# Mutations in a minibinder against a DUF1311 domain-containing protein

Target, from Rhodobacterales: MPTFLNKIAPAYVVAALILPDLAVADHVPDGLSQDSDPNYIACLTAVDDAKPQFLDALQATCLTRMIEICRGAENEAPPSQGIDCISFETRRAIDFLLAAEAELPDAVEKTGLFWRSYQRRRDNIVKDVEAAKALAPPESIDAAVQQSMSVATAANLLFYLARETGTQLDALVATTFDQH

Starting 75-residue binder: MFGKEIADDAEIEELVKAALPIARKVIKENGGKIDFLDLYLKVRPIVRKKYGINNNYTTNKVLLQLYKELQKEKQ

A model of the two together, with the target as the first chain:
Amino acid sequence: MPTFLNKIAPAYVVAALILPDLAVADHVPDGLSQDSDPNYIACLTAVDDAKPQFLDALQATCLTRMIEICRGAENEAPPSQGIDCISFETRRAIDFLLAAEAELPDAVEKTGLFWRSYQRRRDNIVKDVEAAKALAPPESIDAAVQQSMSVATAANLLFYLARETGTQLDALVATTFDQH
Amino acid sequence: MFGKEIADDAEIEELVKAALPIARKVIKENGGKIDFLDLYLKVRPIVRKKYGINNNYTTNKVLLQLYKELQKEKQ
């Protein structure tokens, strides 16, 4: 039983089953809730076109879903297997984000304080991902989750920039399935 | 979004400084232990509600930096 999910997951699972009446569960792609593949980037891609008011929660769900799948049933696998699974998905996400950042346009026409910092925000994605890439392999679930969250932070910004600039990531997302 | 936009580095730094006392209080009430999962579960909702943070980028940046600052204070 995953420790992280015991602290959060009961409400999460119950909400997914109950909230059809509240429409929140209707915004989770059907294949996502039934899929046992922990591919984090695929999950972010699947939720990326959700309505804006649900996107934040669905993106957070992608991270906890990957962790839950990786940890599996505690009585079926040792804890080190969960650490290795989370680390693999973190590394896969690192590789994706470096490639995806290179696909972003060199300049944008958008205005405002956020977009004046466009290049600095791209540099921060690379900096955060490279820092995560340089870390020693985690030796605990807590460390693995912390490392995955630092990469997830860069992913959230990358997907936001790609969406707002109209940058197509489909070909790169497809390669994450090829890397097994 | 932070309001409706992802926070920049200066805004994140301000949020971290403002949230640090909150994080210290939560850690003290939790017996002084600092691990990341406890910070995420106990501090995240308080900080999001108090400062109106509605995006994961800003939330995660603040939490990760809070953890780093609290680790420094432990030494």

The site is largely helical. The target's Met149, Thr153 and Leu157 offer packing surface to the binder's second and third helices, with the acidic Asp56, Asp128 and Asp142 nearby. The binder's N-terminal segment reaches the target's Phe114, Arg121 and Asn124.

All structures and outcomes are computed, and none has been checked by experiment. Every mutation is made in the binder, starting from the best design so far, called the template.

## Asp9 to Val and Asn55 to Thr

The bottom line on Asp9 to Val with Asn55 to Thr is poorer predicted binding. Valine cannot keep the side-chain hydrogen bond from Asp9 to the target's Asn124, while Asn55 only grazes the target's Asp56. The mutant cannot be placed reliably, so neither effect can be traced.

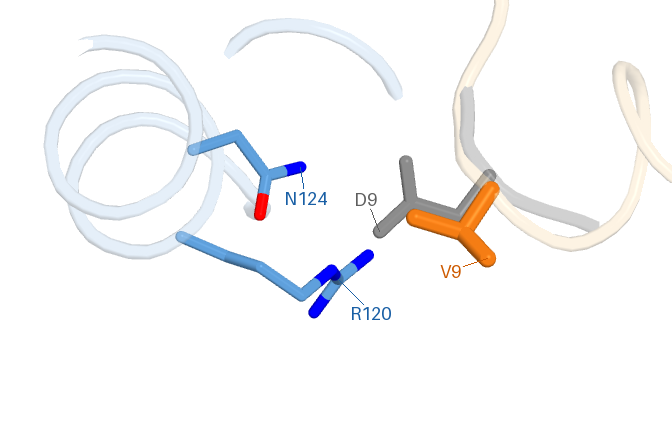
Asp9 to Val, overlaid on the template's pose, with the old side chain gray, the new one orange and the target's Arg120 and Asn124 blue. Only one of the repeated predictions is pictured each time, with dashes for its possible hydrogen bonds; a bond that most other predictions lack is treated as absent in the text.

## Asp9 to Glu and Asn54 to Tyr

Combining Asp9 to Glu with Asn54 to Tyr is expected to put the mutant behind the template. Its placement is uncertain. Glutamate keeps the charge, but its extra length may misalign the bond to the target's Asn124. A bulky tyrosine in the loop near the target's Asp56 could equally be responsible.

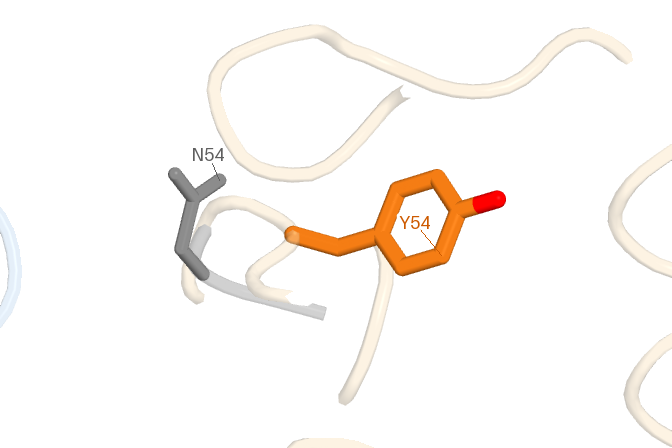
Asn54 to Tyr, overlaid on the template's pose, with no target residue close enough to draw.

## Leu41 to Phe

Leu41 to Phe amounts to an upgrade in predicted binding. This second-helix position trades contact with the target's Lys7 for contact with its Val13, while the binder's Ile6 loses touch with the target's Leu157. The larger ring plausibly reaches more nonpolar surface. This mutant becomes the template.

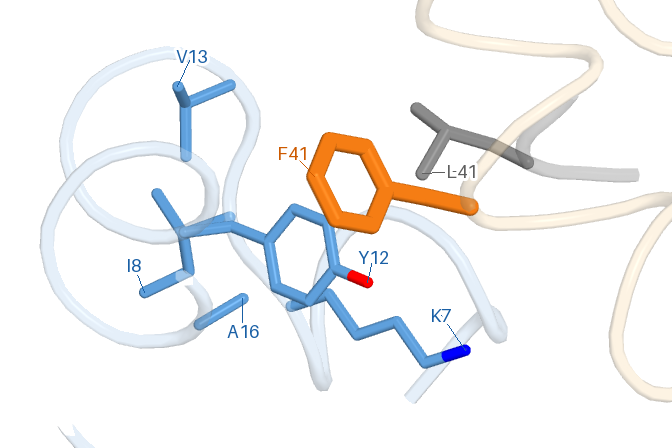
Leu41 to Phe among the target's Lys7, Ile8, Tyr12, Val13 and Ala16.

## Phe41 to His and Leu64 to Met

Following Phe41 to His and Leu64 to Met, the complex is predicted to be much less stable. No dependable binding arrangement emerges. Histidine puts a polar ring where phenylalanine meets the target's Val13, and flexible methionine replaces a leucine seated against the target's Met149 and Ser150. Either could loosen the packing.

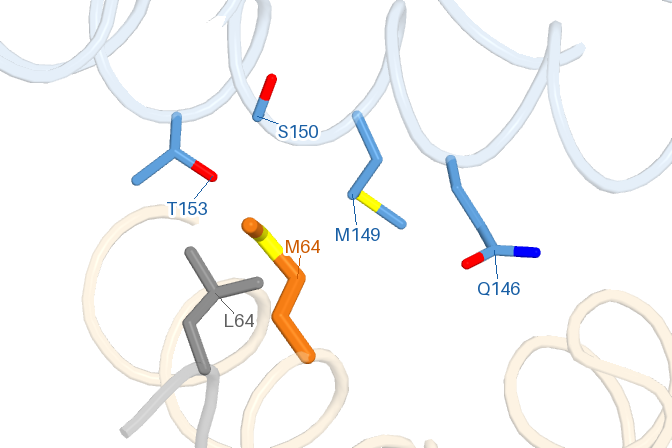
Leu64 to Met beside the target's Gln146, Met149, Ser150 and Thr153.

## Asn54 to Tyr and Tyr57 to Phe

For the mutant with Asn54 to Tyr and Tyr57 to Phe, modelled binding is far worse. Its position on the target is unresolved. Phenylalanine retains the ring that lies against the target's Thr153 and Leu157, so the old contacts offer little explanation. Both mutants with Tyr54 fare poorly, which casts suspicion on it without isolating it.

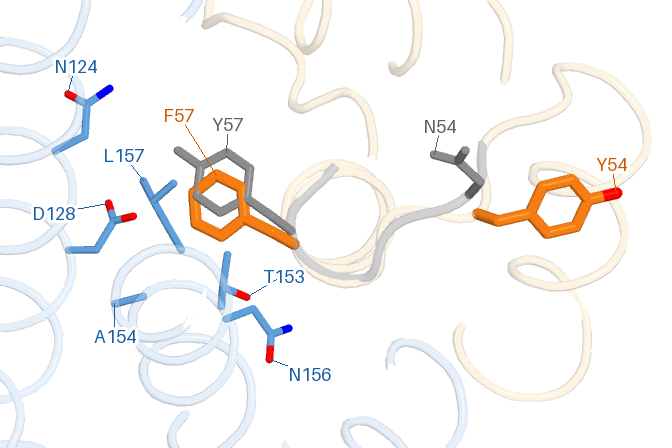
Tyr57 to Phe and Asn54 to Tyr, overlaid on the template's pose, with the target's Asn124, Asp128, Thr153, Ala154, Asn156 and Leu157.

## Lys42 to Glu and Arg44 to Asp

Once Lys42 to Glu and Arg44 to Asp are in the sequence, predicted affinity is much lower. Lys42 has no lasting target contact, Arg44 just brushes the target's Ala60, and the mutant's pose is unreliable. Reversing both charges may repel the target's acidic residues or unsettle the binder's second helix.

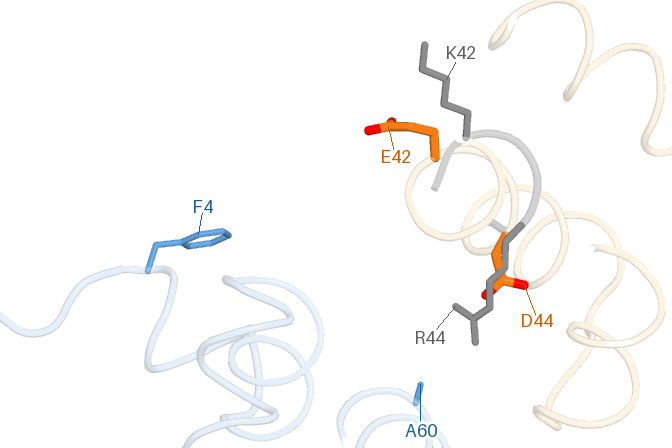
Arg44 to Asp and Lys42 to Glu, with the target's Phe4 and Ala60.

## Phe36 to Leu and Asn60 to His

Phe36 to Leu with Asn60 to His leaves predicted binding essentially unaffected. Leucine still rests against the target's Val145, Gln146 and Met149, though the backbone hydrogen bond to Asp142 disappears. Histidine preserves the packing against the target's Met149 and Thr153 and the hydrogen bond to the latter.

The binder shifts: its Leu37 gains the target's Ile67 but loses a backbone bond to Asp142, its Tyr40 gains Pro20 and Leu63, and its Ile6 leaves Tyr160. Gains and losses appear to cancel, and the template is unchanged.

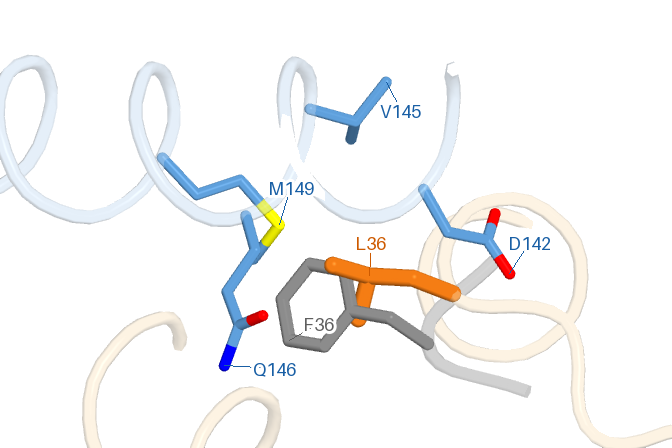
Phe36 to Leu beside the target's Asp142, Val145, Gln146 and Met149.

## Lys42 to Arg and Asn55 to Asp

With Lys42 to Arg and Asn55 to Asp, the mutant should fall far behind the template in predicted binding. Neither original residue makes a substantial contact, and the new arrangement is uncertain. Arginine conserves the charge, whereas Asp55 adds a negative one near the target's Asp56, making repulsion a possible cause.

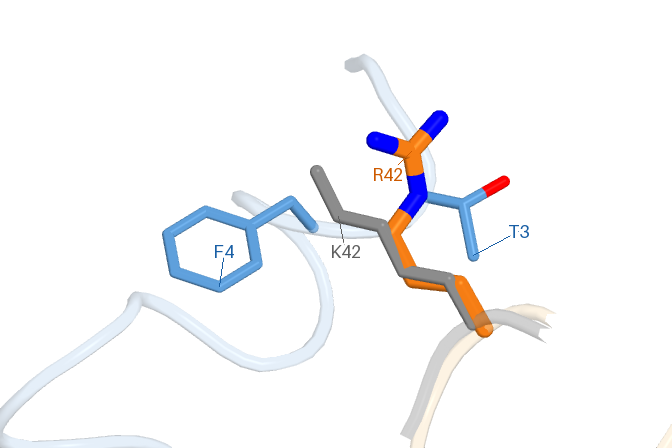
Lys42 to Arg, overlaid on the template's pose, with the target's Thr3 and Phe4.

## Arg44 to Lys and Asn56 to Phe

Arg44 to Lys with Asn56 to Phe is a large downgrade in computed binding. The binder's Asn56, on the third helix, hydrogen-bonds to the target's Asp56 through both backbone and side chain, and touches the target's Asn156. Phenylalanine cannot supply the side-chain bonds. That seems likelier to matter than the conservative lysine, although the mutant cannot be positioned with confidence.

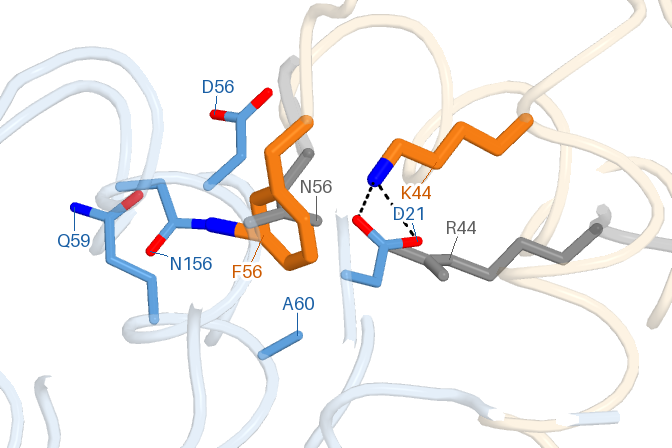
Asn56 to Phe and Arg44 to Lys, with the target's Asp21, Asp56, Gln59, Ala60 and Asn156.

## Phe36 to Asn

After Phe36 to Asn, the modelled complex is far less stable. A small polar amide replaces the ring covering the target's Val145, Gln146 and Met149, and the binder no longer settles reliably. Since leucine is tolerated here alongside His60, the position probably needs nonpolar bulk more than aromaticity.

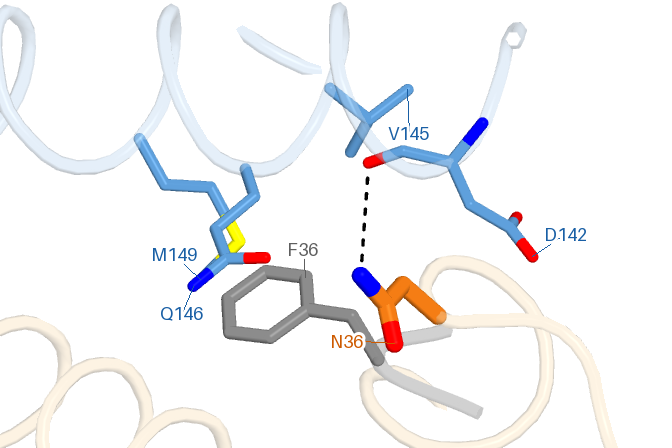
Phe36 to Asn beside the target's Asp142, Val145, Gln146 and Met149.

## Lys61 to Arg and Leu64 to Met

The mutant carrying Lys61 to Arg and Leu64 to Met is predicted to bind much worse. Lys61 forms a salt bridge with the target's Asp128 and leans on Thr153, where arginine's broader tip may fit poorly. Met64 again appears in a mutant with no clear pose, but its share of the loss is unknown.

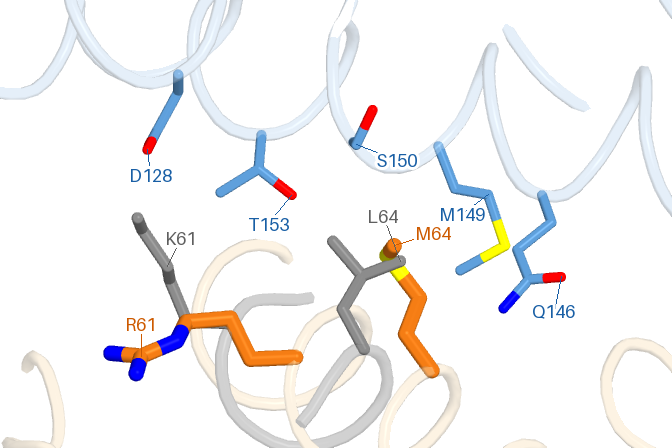
Leu64 to Met and Lys61 to Arg, with the target's Asp128, Gln146, Met149, Ser150 and Thr153.

## Asn30 to Ser and Asp35 to Pro

With Asn30 to Ser and Asp35 to Pro in place, expected affinity is much higher. Position 30 makes no persistent target contact in either form. Asp35 sits close to the target's like-charged Asp142, whereas proline is neutral and only skims it. Relieved repulsion, perhaps with a stiffer loop before the second helix, is a plausible reason, though the mutations are not tested separately.

The binder's Ala7 gains a backbone bond to the target's Arg121, and its Asn56 adds packing against the target's Asp56. Its Leu37 loses a backbone bond to Asp142, and its Leu63 leaves Met149. Both mutations enter the template.

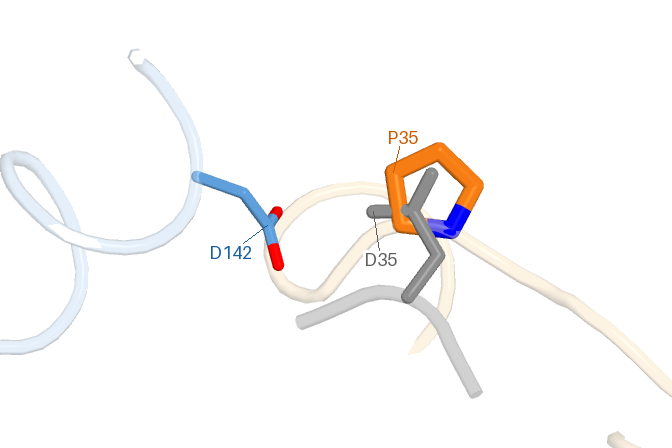
Asp35 to Pro beside the target's Asp142.

## Leu64 to Val

The net result of Leu64 to Val is far poorer predicted binding. The mutant's placement is doubtful. Valine is shorter and less suited to a helix, and may fail to reach the target's Met149 and Ser150. Together with the methionine mutants, this suggests that leucine's shape matters beyond its hydrophobicity.

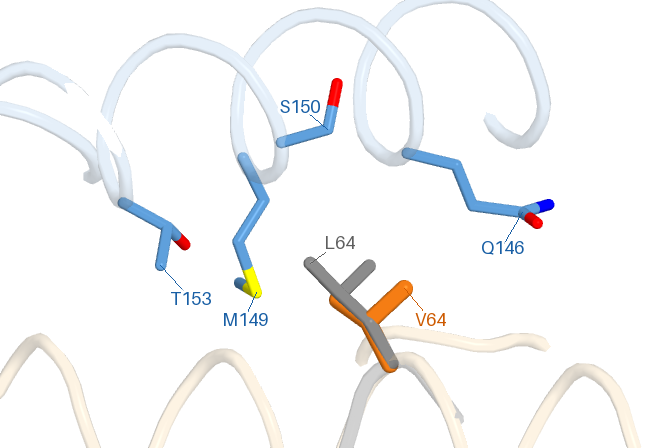
Leu64 to Val, overlaid on the template's pose, with the target's Gln146, Met149, Ser150 and Thr153.

## Asp8 to Lys

Asp8 to Lys is predicted to leave the mutant well behind the template. Asp8 lies in the N-terminal loop and contacts the target's Arg121 only lightly. Lysine may turn a mild attraction into repulsion, but no trustworthy pose is available to confirm this.

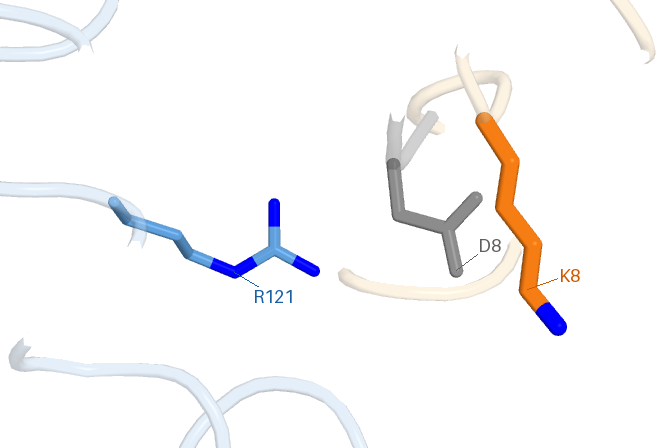
Asp8 to Lys beside the target's Arg121.

## Val16 to Ala and Ala19 to Gly

Val16 to Ala with Ala19 to Gly counts as a major downgrade in modelled binding. Neither first-helix position engages the target steadily, before or after. Yet the binder's Ile6 and Ala7 lose their backbone bonds to the target's Arg121, and its Asp9 loses the bond to Asn124. Smaller side chains and a flexible glycine may weaken the helix that positions this segment.

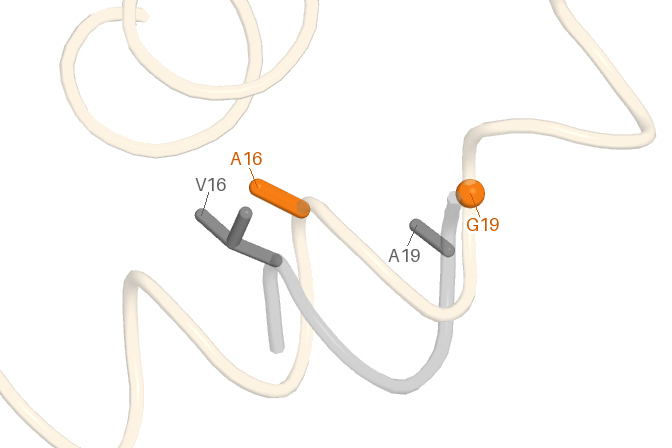
Val16 to Ala and Ala19 to Gly, with no target residue close enough to draw.

## Ile27 to Leu and Tyr67 to Ala

Following Ile27 to Leu and Tyr67 to Ala, the complex is predicted to be more stable. Position 27 remains without a steady target contact. Alanine gives up tyrosine's hydrogen bond to the target's Asp142 and most of its contact with Gln146, while the binder's Phe36 gains packing against Asp142. Removing the ring may let Phe36 settle, or Leu27 may help the fold; the contacts do not decide. Both mutations are carried forward.

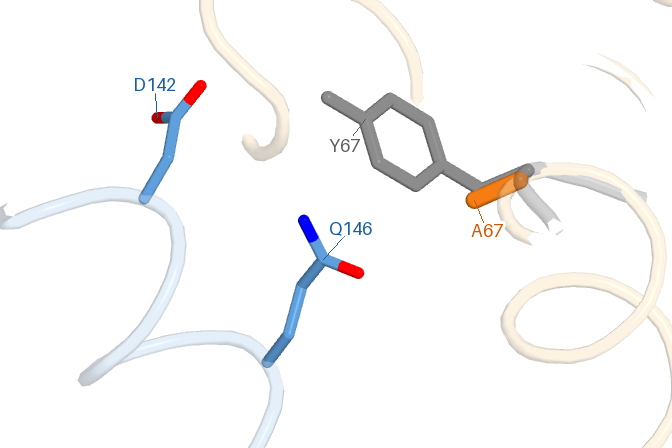
Tyr67 to Ala beside the target's Asp142 and Gln146.

## The final design

Best design overall: MFGKEIADDAEIEELVKAALPIARKVLKESGGKIPFLDLYFKVRPIVRKKYGINNNYTTNKVLLQLAKELQKEKQ

It carries Ile27 to Leu, Asn30 to Ser, Asp35 to Pro, Leu41 to Phe and Tyr67 to Ala. It is predicted to bind far better than the starting design, with a confidently modelled interface.

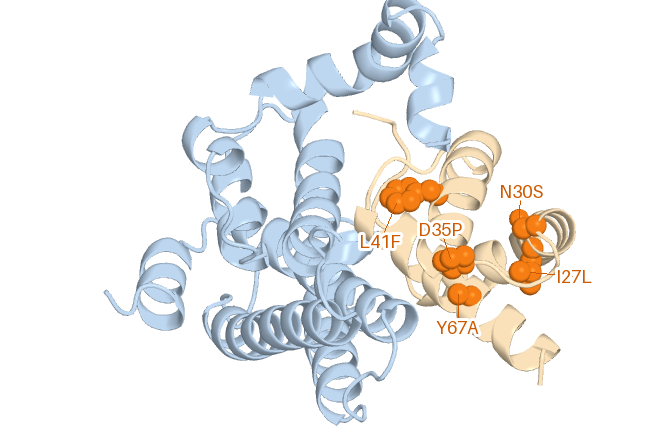
The final complex, with the target pale blue, the binder pale orange and the side chains that differ from the start as orange spheres.

## What the target wants from a binder

The predictions favor nonpolar packing around the target's Met149, with a bulky hydrophobe at binder position 36 and leucine at 64, supported by Leu37, Tyr40 and Asn60. Phenylalanine is preferred to leucine at 41, where it finally rests against the target's Thr64. The binder's Tyr57 and Ile6 cover the target's Leu157.

The modelled polar anchors pair the binder's Arg48 and Asn56 with the target's Asp56, Lys61 with Asp128, Asp9 with Asn124, and the backbone of Ile6 and Ala7 with Arg121. The best design also has a neutral proline at 35 and a small residue at 67, each introduced with a second mutation.

The predictions disfavor a small polar residue at 36, valine at 64 and lysine at 8. Paired mutations suggest, less firmly, avoiding acidic residues near the target's Asp56 and Asp142, bulky rings at binder positions 54 and 56, and smaller side chains at 16 and 19.